Designing a minibinder against a Bacillaceae DUF4363 family protein

The site on this target, a DUF4363 family protein from Bacillaceae, poses a mixed chemical problem. Its largely helical surface sets greasy side chains beside charged and polar groups, and a binder must cover the former without stranding the latter away from water or a partner.

Target sequence: MKMYPILLIAIILLVSTNQFGKDEFNEKIANLEHSLNKEDWVLAKKQMDDLSSYYDKNLWKVQLVGGEAEYKDLYETISRLRILIEEEDRTDSRMELETVKTLIEHIYSF

Starting binder, 75 residues: MKLFSRSRKYSQDDLIKALILELAPIAAKKYGMSPEEVEEAVRPYKKQEALPPPSEMTPPQRAFHEFMRKVLKAL

Computed backbone of the complex, before any changes:
């Protein structure tokens, strides 16, 4: 059993990328925040799908760094945000998106 | 750097999976896991799928999950 490839992979990952997808979550959050501020609901709905798909595809990584309560809260917050964007509710969508930002910061403070 | 950044999500996930699979034998030795228990514990990571809820995790799954969290926290 050899640890060298694991350590090298881990070091490369830490040096060259943000931890387990945090930067990409933040990028998607910022994109959605921008479209919500502009009330561009066509773009906001597409970016909401992008955020949700990223969460679903990357949940296994989120579960490694976050506690159960945190990632369950994140899932529920994303679910509510989707509904609010479908209703084109700018104020409540922005509030829930801020909650998503906060949960991401807590989860990735690992 | 840009090429690595563009393919980072794909190659990043592959690197994390490789890390998990390289650490599995170490966890197996530390926690006395049989090969079958190791396979059970690593299966969600191989498939890159959501982990079971803690209430549905088997003891090998919980042990491996906590081992991985400790390793990653140290990095």
């Amino acid at each position: 059993m050899k640890m060298y490839p694991i350590l090298l992979i881990a070091i490369i990952l830490l040096v060259s990328t943000n931890q387990f997808g945090k930067d990409e979550f933040n990028e998607k959050i910022a994109n959605l925040e921008h479209s919500l501020n502009k009330e561009d609901w066509v773009l906001a709905k597409k970016q909401m799908d992008d955020l949700s798909s990223y969460y679903d595809k990357n949940l296994w990584k989120v579960q490694l760094v976050g506690g159960e309560a945190e990632y369950k809260d994140l899932y529920e917050t994303i679910s509510r945000l989707r509904i609010l964007i479908e209703e084109e509710d700018r104020t409540d969508s922005r509030m829930e998106l801020e909650t998503v930002k906060t949960l991401i910061e807590h989860i990735y403070s690992f | 750097m840009k090429l690595f950044s563009r393919s980072r999500k794909y190659s990043q996930d592959d690197l994390i999976k490789a890390l998990i699979l390289e650490l599995a034998p170490i966890a197996a030795k530390k926690y006395g896991m049989s090969p079958e228990e190791v396979e059970e514990a690593v299966r969600p990571y191989k498939k890159q799928e959501a982990l079971p809820p803690p209430s549905e995790m088997t003891p090998p799954q919980r042990a491996f999950h906590e081992f991985m969290r400790k390793v990653l926290k140290a990095l």

All structures here, and every judgment that binding rises, falls or holds, are computed rather than measured. Each variant is made from the baseline, the best design so far, and compared with it.

1. What is your best estimate: do leucine in place of binder Tyr45 and histidine in place of Arg69 strengthen, weaken or preserve binding? They weaken it, by this estimate. In the baseline, Tyr45 rests against target Trp60 and Leu64, while Arg69 hydrogen-bonds to the target backbone at Leu64 and Gly66. The variant cannot be placed reliably on the target, and neither mutation can be blamed alone.

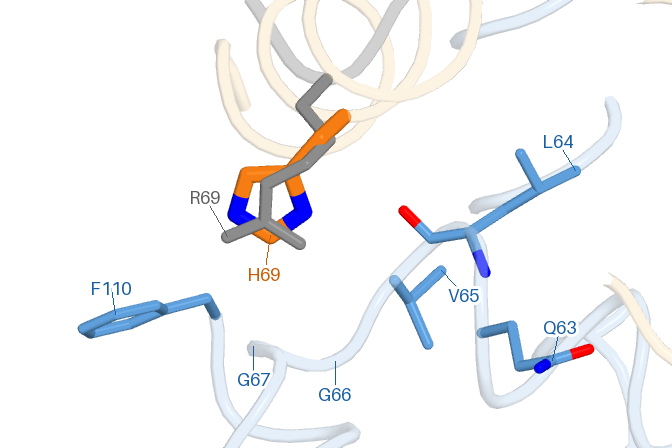
Histidine (new, orange) in place of binder Arg69 (old, gray), with target residues in blue, including Gln63, Leu64 and Gly66. These views use one predicted model apiece and draw its polar contacts as dashes; the text goes by what most predictions agree on, which may be fewer bonds.

2. Does glycine in place of binder Leu75 improve complementarity at the interface? No, predicted binding is about the same. Neither residue keeps a steady hold on the target from this end of the chain, which may explain the indifference. Leucine stays.

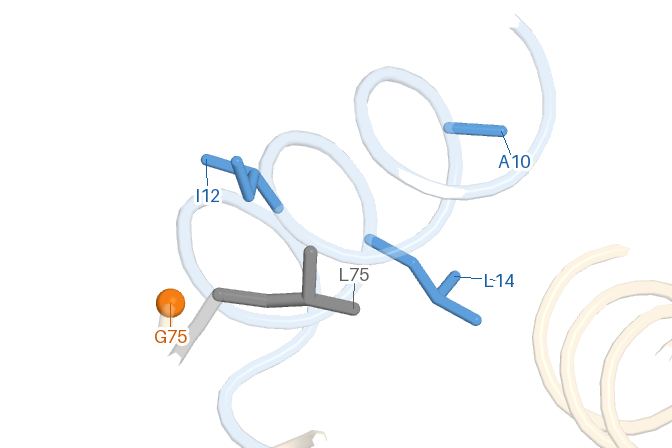
Glycine in place of binder Leu75, with target Ala10, Ile12 and Leu14.

3. Would the variant with tyrosine in place of binder His65 outcompete the baseline? Yes, it is predicted to, and it becomes the baseline. Both residues hydrogen-bond from the binder's fourth helix to the backbone of target Gln63. The longer tyrosine may make that bond with better geometry, though the contacts alone show no difference.

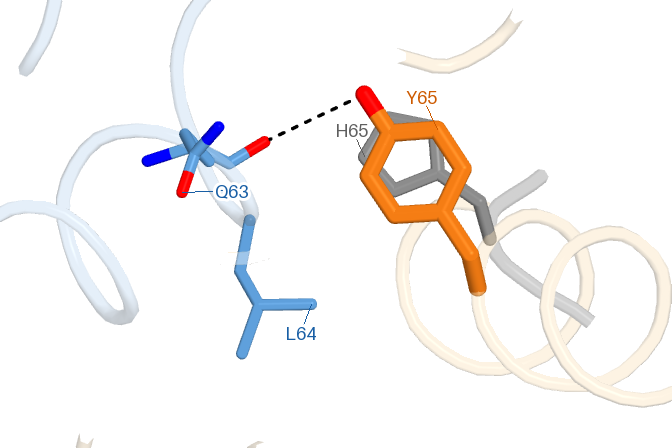
Tyrosine in place of binder His65, with target Gln63 and Leu64.

4. Would you expect leucine in place of binder Ser7 to strengthen, weaken or preserve binding? It strengthens predicted binding and is carried forward. Neither residue touches the target steadily from the first helix, and binder Leu19 and Leu23 actually lose packing, so the contacts do not explain the gain. Leucine's greater helix propensity is one possibility.

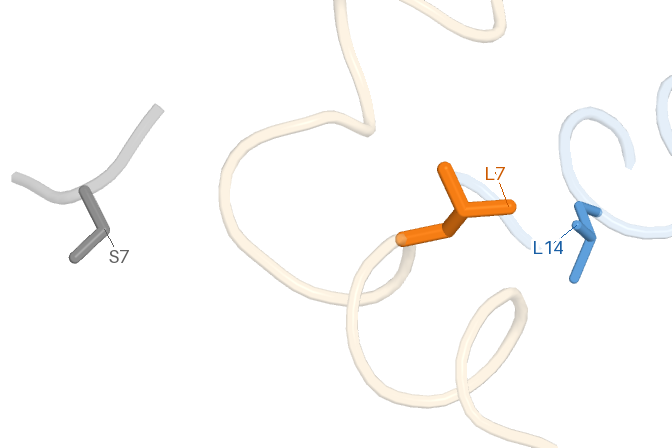
Leucine in place of binder Ser7, with target Leu14 and the old binder laid onto the new pose.

5. Do serine in place of binder Pro52 and glutamate in place of Arg69 improve the fit? No, computed binding is far worse. Pro52 only grazes target Gln63, but Arg69 now hydrogen-bonds to the backbone of target Gln63, Leu64 and Gly66. Glutamate cannot donate such bonds, a likely cost, although the variant has no dependable pose and the loop mutation may contribute.

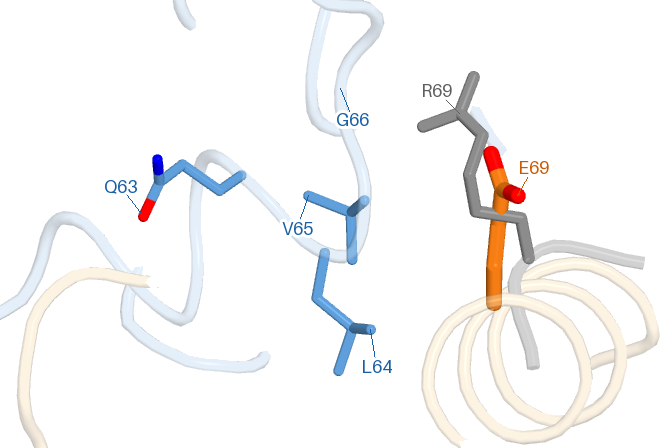
Glutamate in place of binder Arg69, with target Gln63, Leu64, Val65 and Gly66.

6. Would a variant with phenylalanine in place of binder Arg69 outcompete the baseline? No, it is predicted to lose by a wide margin. The ring lies against target Val65, Gly66 and Gly67, but arginine's hydrogen bonds vanish. The binder shifts, and its Tyr65 also loses the bond to target Gln63. This stretch of backbone appears to need a donor more than a nonpolar cover.

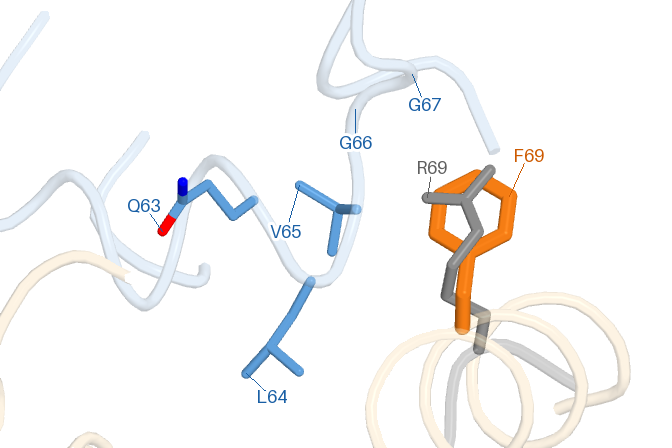
Phenylalanine in place of binder Arg69, with target Gln63 through Gly67.

7. By your best estimate, does lysine in place of binder Gln48 strengthen, weaken or preserve binding? It weakens it, by this estimate. Both loop residues lean on target Trp60, so the contacts leave the loss unexplained. A neutral amide may be cheaper to shield from water there than a charge.

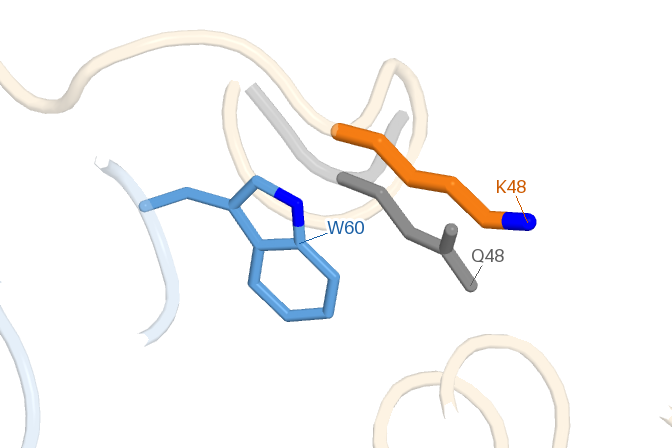
Lysine in place of binder Gln48, with target Trp60.

8. Do leucine in place of binder Phe4 and asparagine in place of Ile20 improve complementarity? No, modelled binding worsens greatly. Position 4 has no stable contact either way, while asparagine loses isoleucine's light touch on target Trp60 and Leu64. The binder moves, gaining some contacts but breaking the salt bridge from its Asp13 to target Lys61. Asparagine may unsettle the second helix, but the two mutations' effects cannot be separated.

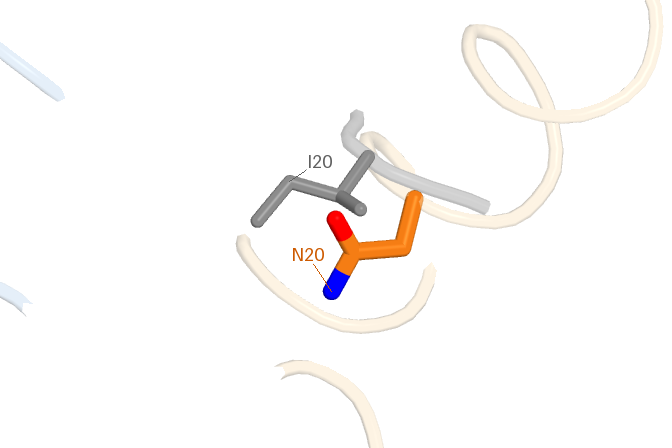
Asparagine in place of binder Ile20, with the old binder laid onto the new pose and no target residue near enough to draw.

9. Would the variant with alanine in place of binder Tyr65 beat the baseline to the target? No, it is expected to lose heavily. The hydrogen bond to the backbone of target Gln63 disappears, and binder Arg69 loses its bonds to target Gln63 and Leu64. Together with variant 6, this suggests that the two donors hold each other in position.

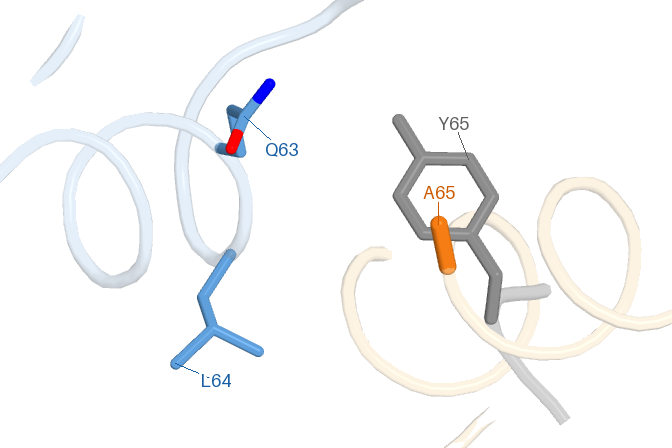
Alanine in place of binder Tyr65, with target Gln63 and Leu64.

10. Do you estimate that glutamate in place of binder Asp13 strengthens, weakens or preserves binding? It weakens it, by this prediction. From the second helix, aspartate sits against target Trp60 and Lys61 and forms a salt bridge with the lysine. Glutamate keeps the charge but makes no lasting contact, so its extra methylene probably misplaces the carboxylate.

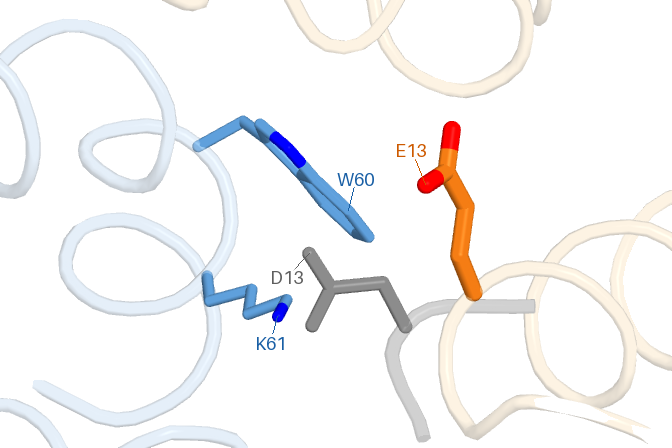
Glutamate in place of binder Asp13, with target Trp60 and Lys61.

11. Does asparagine in place of binder Asp13 make the interface more complementary? No, predicted binding worsens. Asparagine is similar in size and hydrogen-bonds to target Lys61, but a neutral amide cannot form the salt bridge. The position seems to need both aspartate's charge and its short reach.

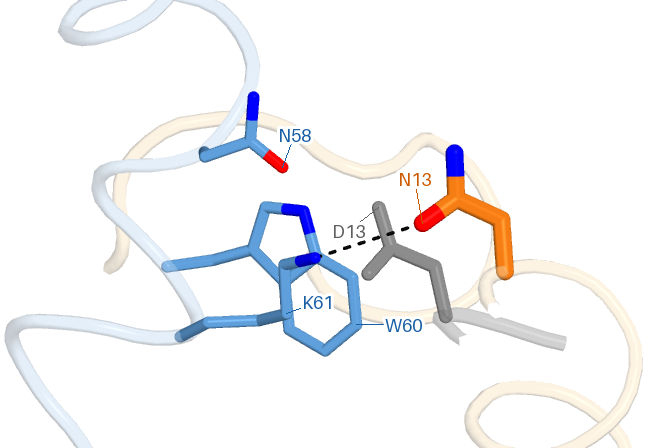
Asparagine in place of binder Asp13, with target Asn58, Trp60 and Lys61.

12. Would the variant with tyrosine in place of binder Pro53 outcompete the baseline? Yes, in the prediction it plausibly would, and it takes over as baseline. Proline only brushes target Glu68 and Tyr71, whereas tyrosine reaches from the loop to lie against target Tyr71 and Lys72. Binder Pro54 also gains packing on target Tyr71, and binder Ser55 a hydrogen bond to target Glu68. The larger ring may help seat the whole loop.

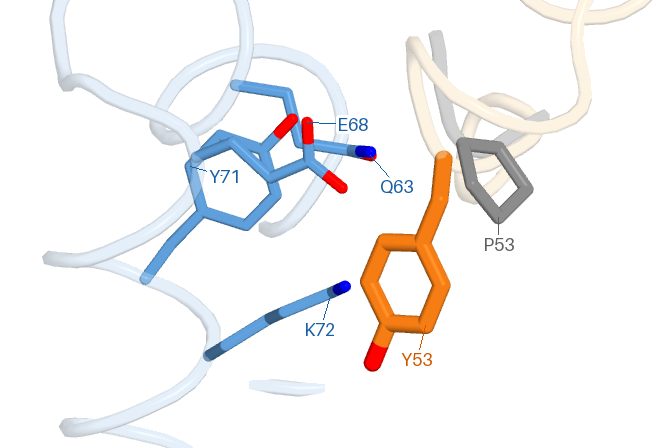
Tyrosine in place of binder Pro53, with target Glu68, Tyr71 and Lys72.

13. What is your estimate for lysine in place of binder Leu15: stronger, weaker or preserved binding? Weaker, by this estimate. Leucine, in the second helix, nestles against target Leu14, which lysine scarcely reaches. The binder shifts and loses contacts with target Val15 and Asn18. A charge probably suits this greasy helix poorly.

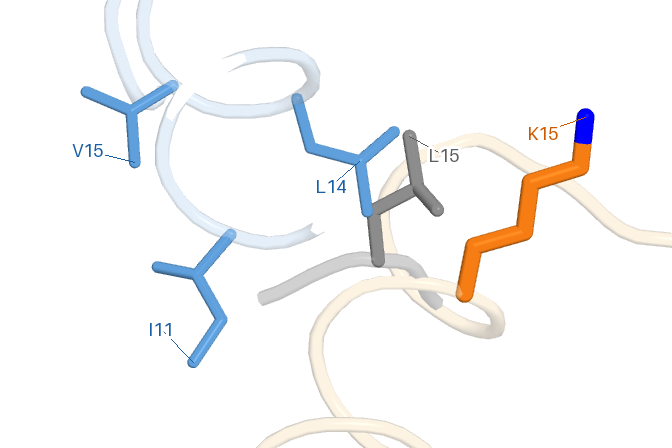
Lysine in place of binder Leu15, with target Ile11, Leu14 and Val15.

14. Does tyrosine in place of binder Ile16 improve complementarity? No, computed binding falls sharply. Isoleucine fits among target Asn18, Phe20 and Trp60. Tyrosine meets target Phe20, Trp60 and Lys61, but the pose changes: binder Gln12 loses its backbone hydrogen bond with target Asn18, and binder Asp13 loses its packing. The ring is probably too bulky for this space.

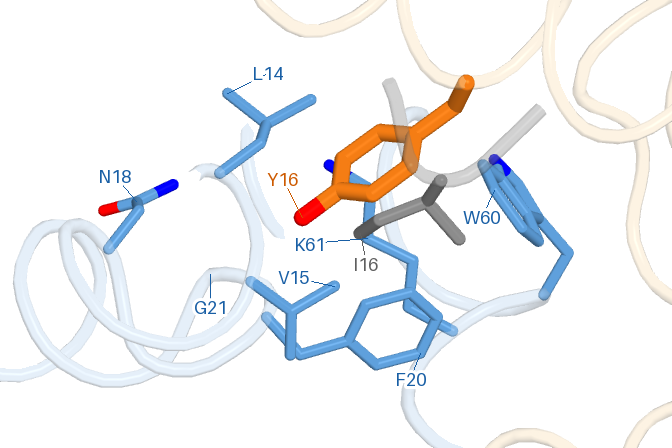
Tyrosine in place of binder Ile16, with target Asn18, Phe20, Trp60 and Lys61.

15. Would a variant with isoleucine in place of binder Leu72 and methionine in place of Lys73 outcompete the baseline? Yes, it is predicted to, and both mutations are kept. In the fourth helix, isoleucine retains leucine's contacts with target Phe20 and Leu64, while methionine keeps target Phe110 and gives up Val65. Elsewhere, binder Leu3 gains packing on target Ile6, Leu7 and Ala10. A more nonpolar helix face may suit this patch, but neither mutation can claim the credit alone.

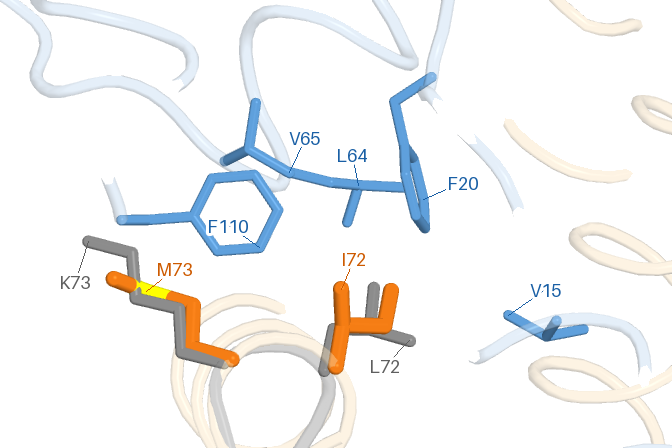
Isoleucine in place of binder Leu72 and methionine in place of Lys73, with target Phe20, Leu64, Val65 and Phe110.

16. Do leucine in place of binder Asp13 and glutamate in place of Tyr53 improve the fit? No, predicted binding is much worse. Leucine forfeits the salt bridge to target Lys61 and finds no steady partner. Glutamate trades ring packing for a hydrogen bond to target Tyr71 and a salt bridge to Lys72, but sits near the like charge of target Glu68. The binder shifts, and either mutation could be responsible.

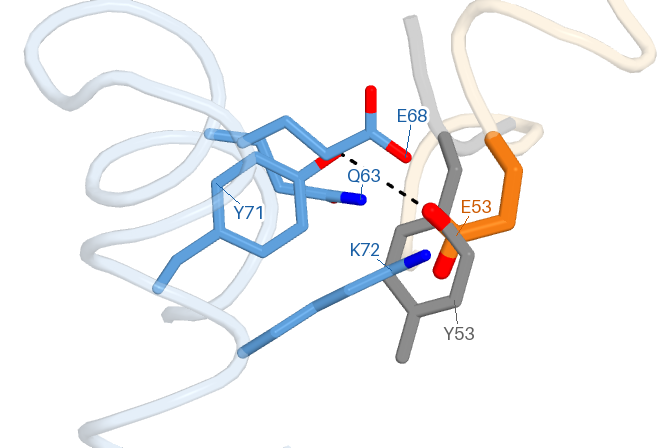
Glutamate in place of binder Tyr53, with target Glu68, Tyr71 and Lys72.

17. Would you estimate that glycine in place of binder Ile72 and alanine in place of Leu75 strengthen, weaken or preserve binding? They weaken it greatly, by this estimate. Glycine gives up the packing on target Phe20 and Leu64. Leu75 by now touches target Val15 and Ser16, while alanine meets target Ile12 and Val15 in a shifted pose. Glycine may leave a gap and loosen the helix, though its effect is not isolated.

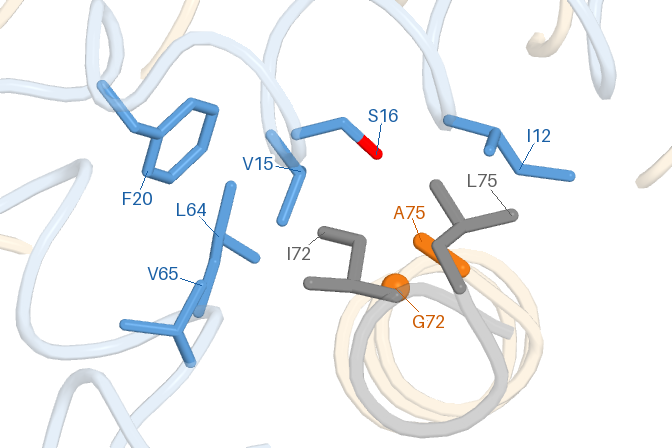
Glycine in place of binder Ile72 and alanine in place of Leu75, with target Ile12, Val15, Ser16, Phe20 and Leu64.

The best design overall is variant 15, which carries Leu7, Tyr53, Tyr65, Ile72 and Met73. Its interface is modelled with confidence, and it is predicted to bind far better than the start.

Final sequence: MKLFSRLRKYSQDDLIKALILELAPIAAKKYGMSPEEVEEAVRPYKKQEALPYPSEMTPPQRAFYEFMRKVIMAL

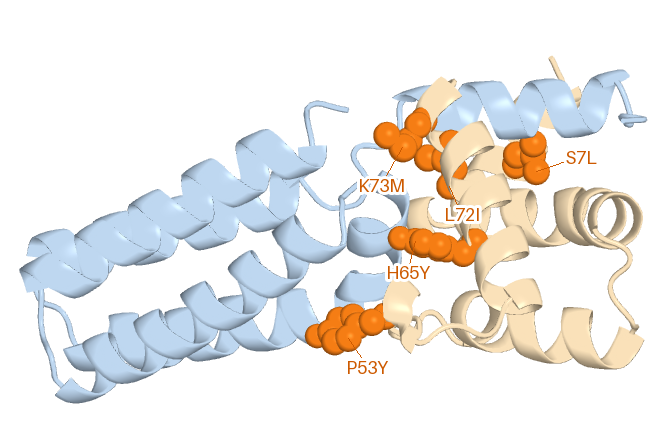
The final complex, with the target pale blue, the binder pale orange and side chains that differ from the start as orange spheres.

Against this target, the predictions favor hydrogen-bond donors facing its backbone at Gln63, Leu64 and Gly66, supplied by binder Tyr65 and Arg69. They also favor a short acid, binder Asp13, opposite target Lys61, neutral binder Gln48 beside target Trp60, and an aromatic ring at binder position 53 against target Tyr71 and Lys72.

Around these, the predictions favor nonpolar side chains of fitting size. Binder Ile16 and Ile72 together cover target Phe20, Trp60 and Leu64, and binder Met73 meets target Phe110. Binder Leu3, Phe4, Leu7, Leu15 and Leu19 line the target's greasy N-terminal helix in the final model. On the binder, the things to avoid are losing the donor at 65 or 69, lengthening or neutralizing the acid at 13, lysine at 15 or 48, and a bulky ring at 16. Less certainly, since each comes with a second mutation, the predictions also disfavor asparagine at 20 and glycine at 72.